Reshaping a nanobody against a transposase IS200-like domain

The target is a transposase IS200-like domain-containing protein from a candidate division TA06 bacterium.

Target sequence: MKRPRPPHIYVDNADYFLTMATYEHHSLFDTDEKKWLLKTALDHAVNTSGYFLHGWVILCSHLHVLIRITLGATLPGFVSRITGKSGIELNKLDGKPGRRVWYQYWDRCVRNESDFYVRLNYIHQNCVKHGYVDDMSLYLFSSYREYVERHGQKWVDECFRMYPVVDFAPEEGLE

Starting nanobody, numbered sequentially rather than by an antibody scheme: QVQLVESGGGLVQPGRSLRLSCAASGYTLNFYPVAWYRQAPGKQRELVASIYGRGSTNYADSVKGRFTISRDNGKNTVYLQMNSLKPEDTAVYYCNVGGQDYWGQGTQVTVSS

Here is the predicted structure of the unmutated complex.
């Protein structure tokens, strides 16, 4: 007997892990300016929605965020604000009006404390996993440095020890 | 609207104890990382203690064995128990929720003979 829970019902005041990928995984955000363009769009969407941004990473072809959602906004609306603003601005910068920038997004309700910290650690390690840097502290476009500054290196190291990063299934927009 | 309120500071003699509180309203602290910082006049803000998850904790070397961080989710509050206070612990103490710019106004701790 199936549970009576339809797909994509969003639980307010819950944590969500969100992955957004560029069309055909093209490395469209391939410069620092373009990554900051996307971060600015993310920050604007966070501020407009009243969501709490716990973790983020921006790569050339995808974005991961860990957010706490609120009653003030829907998750599809939150994503649409990011994709709309960043897509238009990126295409203007590249001189390619009408180019398809974004493919789709995937979301997962974070069920518990362990799942939250495993996903936060995944976000912070993602730049190393994809070969951008050898050390997470060298990557500007993630929340890793913020956590080290605010909580200390020992705390971050213990968090990684307690909640080791795992690979997530490819259907969550990961490769 | 998220508000963090620190309390429990005061003027105490060396060797005495204080318990600081960081109470949140408009936001449930849950298992999110929370840290205590302190800032003495003319110095940079420094990490004192942090707590996350099921009570995993970390401490600055200067306070290990004297300070204890804990949380009470029923009261949506994080505590810093400060024992064996020294003059060098004199500072404004702040709490912060991890990864975000949510800071309280701070509470003054002064340790003086």
């Amino acid at each position: 007997m199936k549970r009576p829970r339809p797909p994509h019902i969003y639980v307010d005041n819950a944590d969500y892990f969100l992955t957004m990928a560029t069309y055909e995984h093209h490395s469209l955000f391939d410069t620092d300016e373009k990554k900051w363009l996307l971060k600015t769009a993310l920050d604007h969407a966070v501020n407009t929605s009243g969501y709490f941004l716990h973790g983020w990473v921006i790569l050339c072809s995808h974005l991961h965020v860990l957010i706490r959602i609120t009653l003030g906004a829907t998750l599809p609306g939150f994503v649409s604000r990011i994709t709309g603003k960043s897509g238009i601005e990126l295409n203007k910068l590249d001189g390619k009006p009408g180019r398809r920038v974004w493919y789709q997004y995937w979301d997962r309700c974070v069920r518990n404390e362990s799942d939250f910290y495993v996903r936060l650690n995944y976000i912070h390690q993602n730049c190393v996993k994809h070969g951008y840097v050898d050390d997470m502290s060298l990557y500007l476009f993630s929340s890793y440095r913020e956590y080290v500054e605010r909580h200390g290196q020992k705390w971050v190291d213990e968090c990684f020890r307690m909640y080791p990063v795992v690979d997530f299934a490819p259907e969550e927009g990961l490769e | 609207q998220v508000q963090l309120v620190e309390s429990g500071g005061g003027l105490v003699q060396p060797g005495r104890s204080l318990r600081l509180s960081c109470a949140a309203s408009g936001y449930t602290l849950n298992f999110y990382p929370v840290a205590w910082y302190r800032q003495a006049p003319g110095k940079q803000r420094e990490l004192v203690a942090s707590i996350y998850g099921r009570g995993s904790t970390n401490y600055a070397d200067s306070v290990k064995g004297r300070f204890t961080i804990s949380r009470d989710n029923g009261k949506n509050t994080v505590y810093l128990q400060m024992n064996s206070l020294k003059p060098e612990d004199t500072a404004v103490y702040y709490c912060n929720v991890g990864g975000q710019d949510y800071w309280g106004q701070g509470t003054q701790v002064t340790v003086s003979s």

All structures and binding changes described here are computed predictions, not laboratory measurements.

Step 1 is G99A, in CDR3, where Gly99 only grazes the target's Leu53, Glu146, Tyr147, Arg150 and His151. Predicted affinity for the G99A variant goes up sharply, and it becomes the incumbent, the design that the next step builds on and is compared with. Ala99 packs against the target's Glu146 and Tyr147. Elsewhere, the binder's Asn58 gains a hydrogen bond to the target's His151 backbone, while its Gln100 loses one to the Leu53 backbone. The added methyl probably fills a small gap and may also steady the loop.

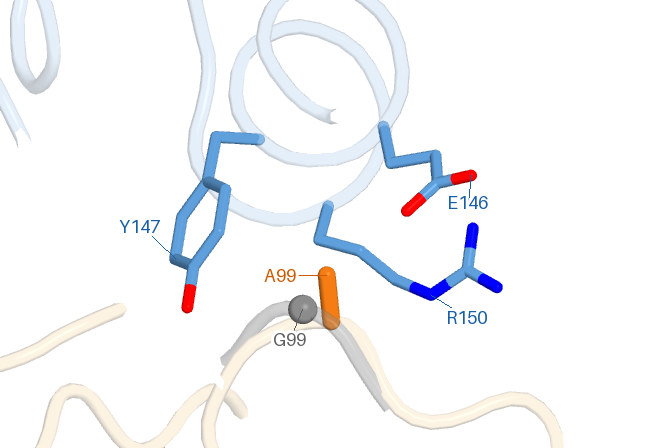
G99A beside the target's Glu146, Tyr147 and Arg150, with the old residue gray, the new one orange and target residues blue. The close-ups each come from a single predicted structure, whose polar contacts are dashed; the text follows the consensus of the predictions, so the two can differ.

Step 2 is Y52F, in CDR2. Tyr52 lies against the target's Tyr117, Trp155, Cys159 and Tyr163 and hydrogen-bonds to the Cys159 backbone. Incorporating Y52F is expected to reduce affinity greatly, so the incumbent stays. Phenylalanine keeps the packing and also reaches the target's Glu158 and Met162, but the hydrogen bond is gone, and the binder's Tyr32 loses contact with the target's Arg68. A rigid ring may suit this patch only when a hydroxyl anchors it.

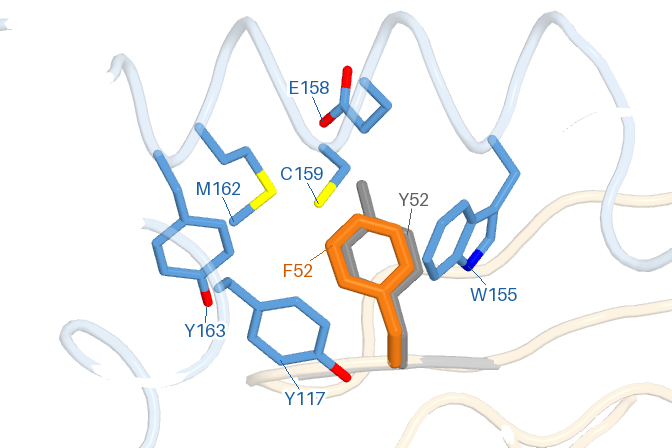
Y52F among the target's Tyr117, Trp155, Glu158, Cys159, Met162 and Tyr163.

Step 3 is P33F, in CDR1, where Pro33 nestles against the target's Tyr117, His151 and Trp155. If we introduce P33F, the prediction is much looser binding, and the swap is dropped. The variant has no reliably modelled placement on the target, so its contacts are unknown. A phenyl ring plausibly overfills the space between these rings, and the loop also loses proline's backbone constraint.

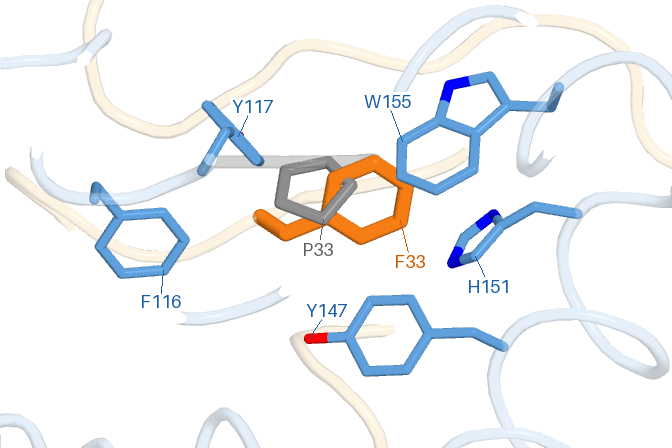
P33F near the target's Tyr117, Tyr147, His151 and Trp155.

Step 4 is A35Q, at the end of CDR1. Ala35 sits at the edge of contact with the target's Arg150 and His151. A35Q markedly weakens predicted binding and is not kept. No dependable complex emerges, but one possibility is that a long polar side chain has no room where the two proteins meet.

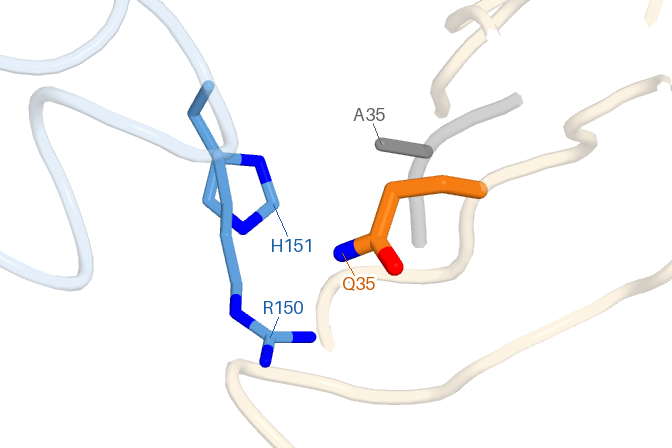
A35Q next to the target's Arg150 and His151.

Step 5 is Y27R+S50L+G53S. In CDR1, Tyr27 rests on the target's Phe52 and Arg68 and hydrogen-bonds to His54. In CDR2, Ser50 touches the target's His151, while Gly53 brushes Glu113, Tyr117 and Tyr163. Predicted affinity for this variant goes down steeply, leaving the incumbent in place. Its binding mode is uncertain, and no single swap can be blamed, although Arg27 would trade an aromatic ring for a positive charge close to the target's Arg68.

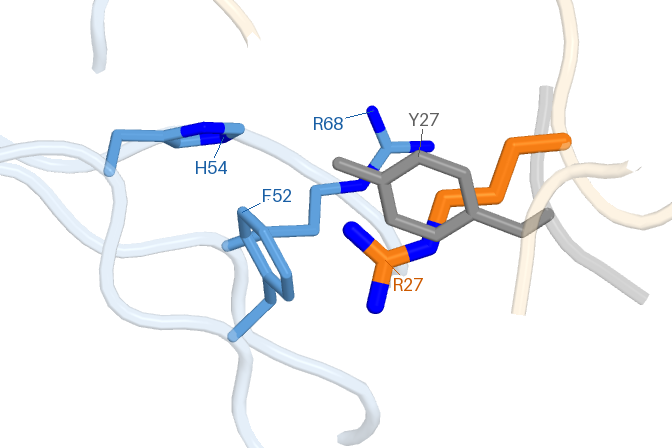
Y27R beside the target's Phe52, His54 and Arg68.

Step 6 is Y27R+P33G+N96M. It replaces Tyr27, which lies on the target's Phe52 and Arg68, and Pro33, which lies on Tyr117, His151 and Trp155, along with Asn96 of CDR3, which skims the target's Arg150. Incorporating these swaps is predicted to reduce affinity severely, and they are discarded. The variant cannot be placed with confidence. Glycine would remove packing and loosen CDR1, but its effect cannot be separated from the others.

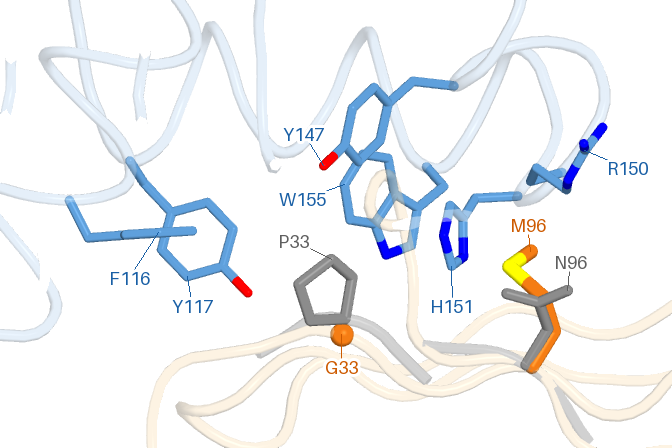
P33G and N96M, overlaid on the earlier design's pose, near the target's Tyr117, Arg150, His151 and Trp155.

Step 7 is P33M+R54T+N96L. Pro33 again starts against the target's Tyr117, His151 and Trp155, and Asn96 just reaches Arg150. Arg54, in CDR2, hydrogen-bonds through its backbone to the target's Glu113. If we introduce the three together, we can expect far looser binding, so the incumbent holds. No trustworthy structure results. Losing Pro33 is a reasonable suspect given step 3, though the other swaps may contribute.

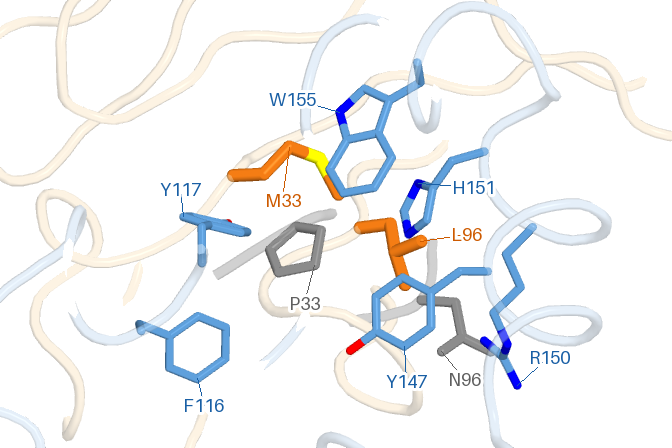
P33M and N96L near the target's Tyr117, Arg150, His151 and Trp155.

Step 8 is A99Y, replacing the methyl that meets the target's Glu146 and Tyr147. A99Y weakens predicted binding, and alanine is retained. Tyr99 keeps those partners, adds the target's His54 and Ser143, and hydrogen-bonds to Trp56 and, through its backbone, to Arg150. The binder's Asn96 and Gln100 also gain hydrogen bonds, but its Val97 comes away from the target's Phe52. The richer contacts do not explain the decline; perhaps the ring fits only by shifting CDR3.

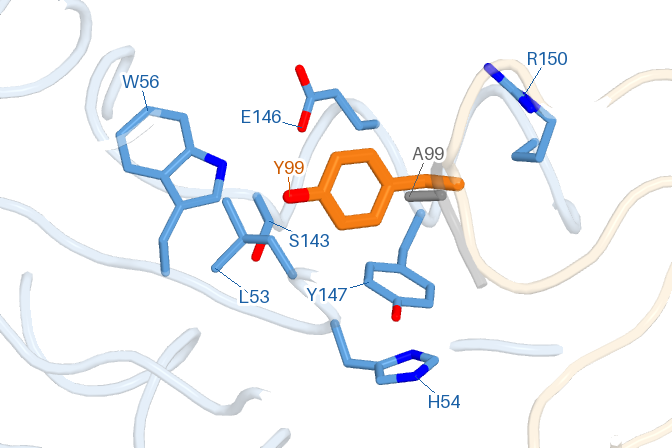
A99Y among the target's His54, Trp56, Ser143, Glu146, Tyr147 and Arg150.

Step 9 is Y27T+V97R+D101Y. Tyr27 and the CDR3 residue Val97 both lean on the target's Phe52, and Asp101, also in CDR3, forms a salt bridge with the target's Arg150. Predicted affinity for this variant goes down a long way, and it is set aside. There is no credible pose to inspect. The swaps replace nonpolar cover for the target's Phe52 and remove a charge pair, and either change could matter.

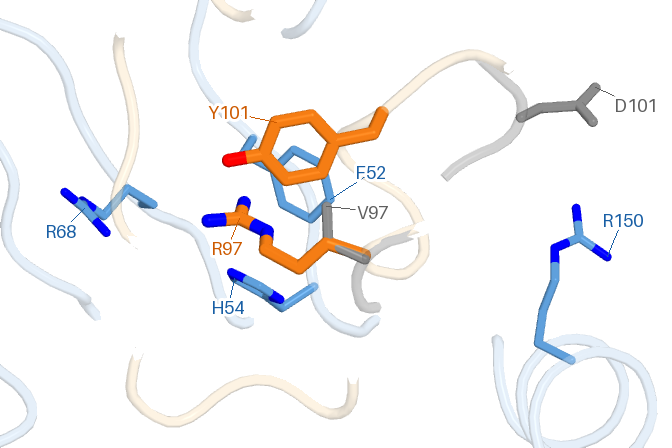
D101Y and V97R, overlaid on the earlier design's pose, near the target's Phe52, His54, Arg68 and Arg150.

Step 10 is V34I+Y52M+R54K. Val34, in CDR1, has only marginal contact with the target's His151. Tyr52 occupies the patch around the target's Trp155 and bonds to the Cys159 backbone, while the backbone of Arg54 bonds to the target's Glu113. Incorporating V34I+Y52M+R54K is expected to boost affinity, and this variant becomes the incumbent. Ile34 and Lys54 engage the target much as their predecessors did. Met52 gives up the hydrogen bond but packs on the target's Tyr117, Trp155, Glu158, Cys159 and Tyr163, and the binder's Tyr32 leaves the target's Arg68. These changes resemble those of step 2, so contacts alone do not explain the opposite result. Flexible methionine may settle in where phenylalanine cannot, but the credit belongs to the three swaps together.

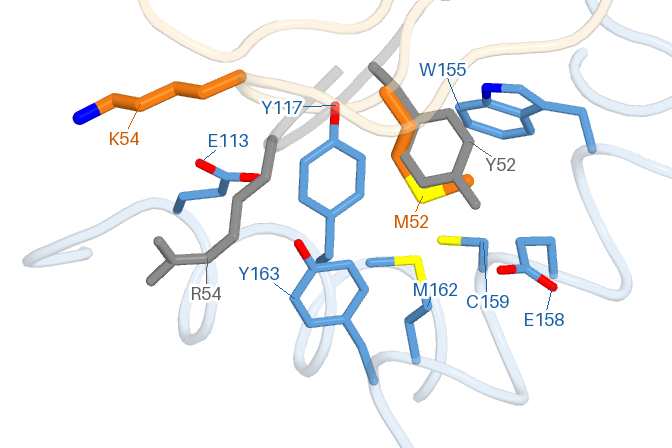
Y52M and R54K with the target's Glu113, Tyr117, Trp155, Glu158, Cys159 and Tyr163.

Step 11 is K54N. Lys54 meets the target through its backbone hydrogen bond to Glu113. If we introduce K54N, the modelled result is looser binding, so lysine stays. Asn54 keeps that bond and adds packing on the target's Met162. The binder's Asn96 and Gln100 gain hydrogen bonds, while its Tyr27 loses contact with the target's Arg68. A positive side chain, whether lysine or arginine, may be useful near the acidic Glu113 even without a salt bridge.

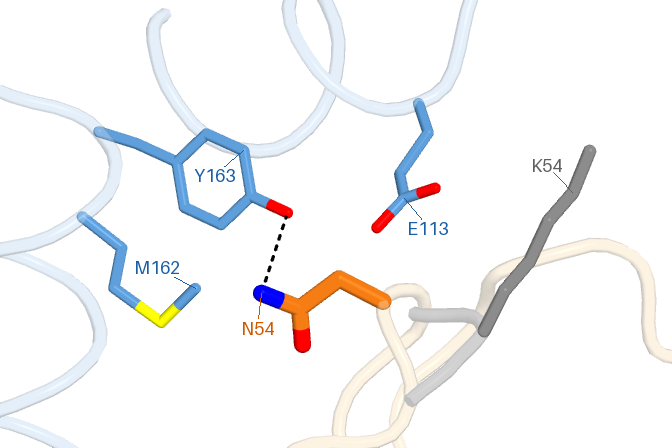
K54N near the target's Glu113, Met162 and Tyr163.

Step 12 is P33L, at the proline cradled by the target's Tyr117, His151 and Trp155. P33L greatly weakens predicted binding and is not carried forward. Leu33 packs on the target's Tyr147, His151 and Trp155 and meets Tyr117 through a backbone hydrogen bond instead. In CDR2, Gly53 loses its backbone bond to that same Tyr117, and Met52 parts from the target's Glu158. Hydrophobicity alone seems insufficient here, since leucine appears to disturb the neighboring loop.

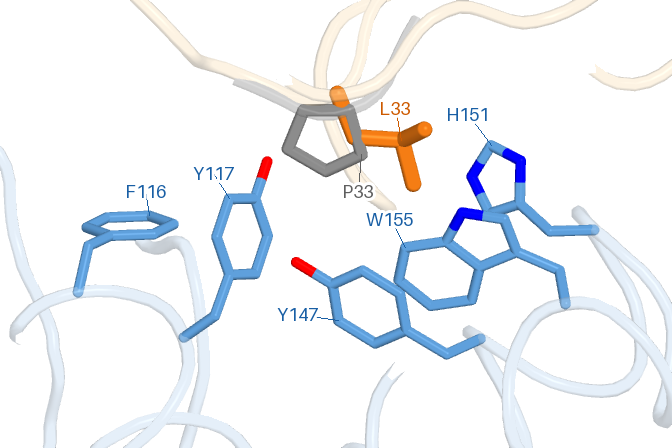
P33L among the target's Tyr117, Tyr147, His151 and Trp155.

Step 13 is P33S, which puts a small polar residue in place of proline against the same target rings. Predicted affinity for the P33S variant goes down heavily, and the incumbent is unchanged. Ser33 touches the target's Tyr147 and His151 and hydrogen-bonds to Arg150 and His151, but no longer packs on Tyr117 or Trp155. The binder's Asn96 gains a bond to the target's Arg150, and Met52 again loses the target's Glu158. With both larger and smaller replacements faring poorly, the likely requirement is proline's compact ring and fixed backbone.

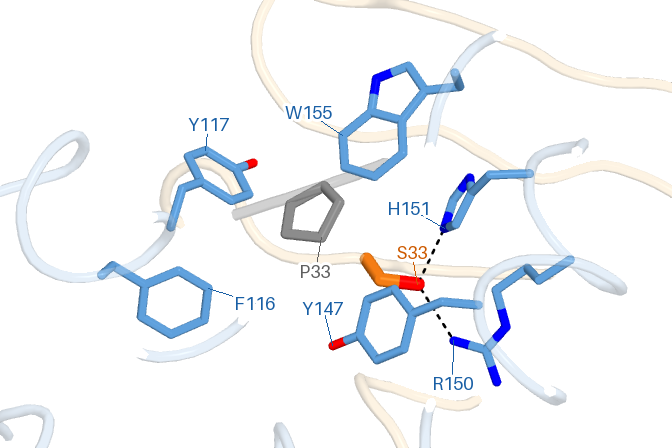
P33S among the target's Tyr117, Tyr147, Arg150, His151 and Trp155.

Step 14 is S50Q+M52N+D101W. Ser50 now lightly touches the target's His151 and Trp155, Met52 fills the patch beside Trp155, and Asp101 pairs with the target's Arg150. Incorporating this set is predicted to reduce affinity drastically, and it is rejected. The complex is too uncertain to read. A polar amide in a largely hydrophobic patch and a broken salt bridge are both plausible costs, but neither is tested alone.

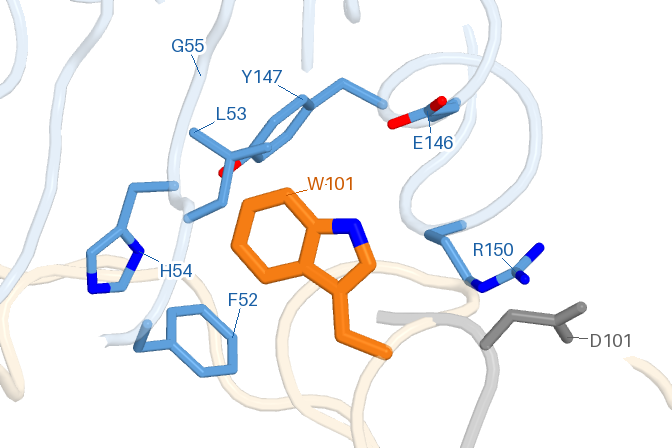
D101W, overlaid on the earlier design's pose, near the target's Phe52, Glu146, Tyr147 and Arg150.

Step 15 is I51F, in CDR2, where Ile51 makes only glancing contact with the target's Trp155. If we introduce I51F, we should expect looser binding, and isoleucine is kept. Phe51 is just as peripheral, and the binder's Lys54 gains packing on the target's Glu113, so the contacts offer no explanation. This position usually faces the nanobody core, where extra bulk could distort the loop.

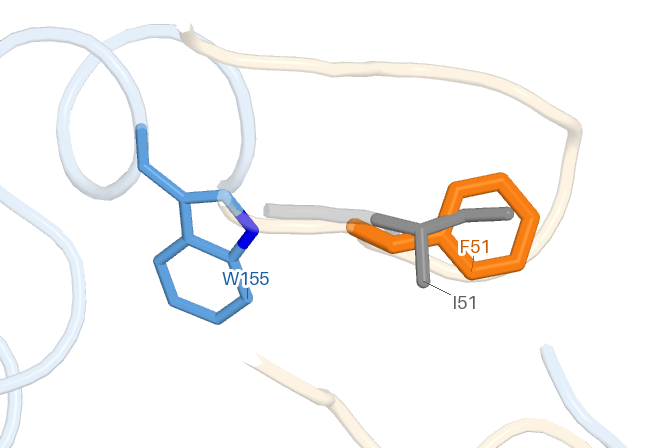
I51F near the target's Trp155.

The best design overall is the incumbent from step 10, carrying V34I+Y52M+R54K+G99A. Its predicted binding is far stronger than that of the starting nanobody, and its interface is modelled with confidence.

Final sequence: QVQLVESGGGLVQPGRSLRLSCAASGYTLNFYPIAWYRQAPGKQRELVASIMGKGSTNYADSVKGRFTISRDNGKNTVYLQMNSLKPEDTAVYYCNVGAQDYWGQGTQVTVSS

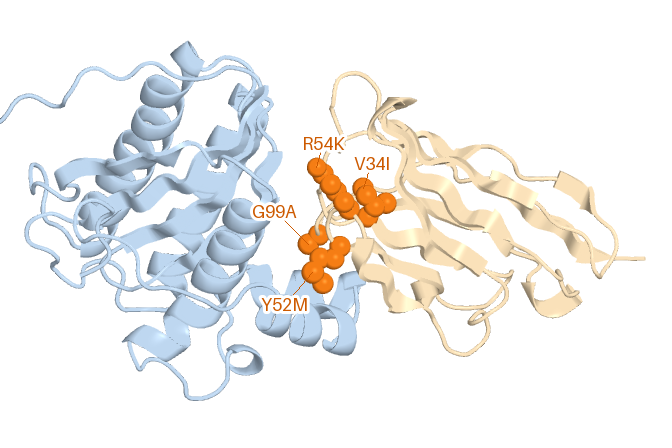
The final complex, with the target pale blue, the binder pale orange and side chains that differ from the start as orange spheres.

Against this target, the predictions favor close fit over added contacts. The clearest preferences are proline at binder position 33, against the target's Tyr117, His151 and Trp155, and alanine rather than glycine or tyrosine at 99, against Glu146 and Tyr147. Position 52 accepts an anchored tyrosine or, alongside Ile34 and Lys54, methionine in the patch formed by the target's Tyr117, Trp155, Cys159 and Tyr163. Position 54 seems to prefer a positive side chain near the target's Glu113.

The modelled interface also rests on the binder's Tyr27 and Val97, which cover the target's Phe52, and on Asp101, which pairs with the target's Arg150, although these were changed only in combination. The binder's Phe31 on the target's Phe116, Tyr32 bonded to Asp15 and Arg68, and framework Tyr37 against Arg150 were never varied, so the case for aromatic side chains there is structural only. The predictions argue against replacing Pro33, enlarging Ala35 or Ile51, placing phenylalanine at 52, and accepting a swap merely because it adds hydrogen bonds.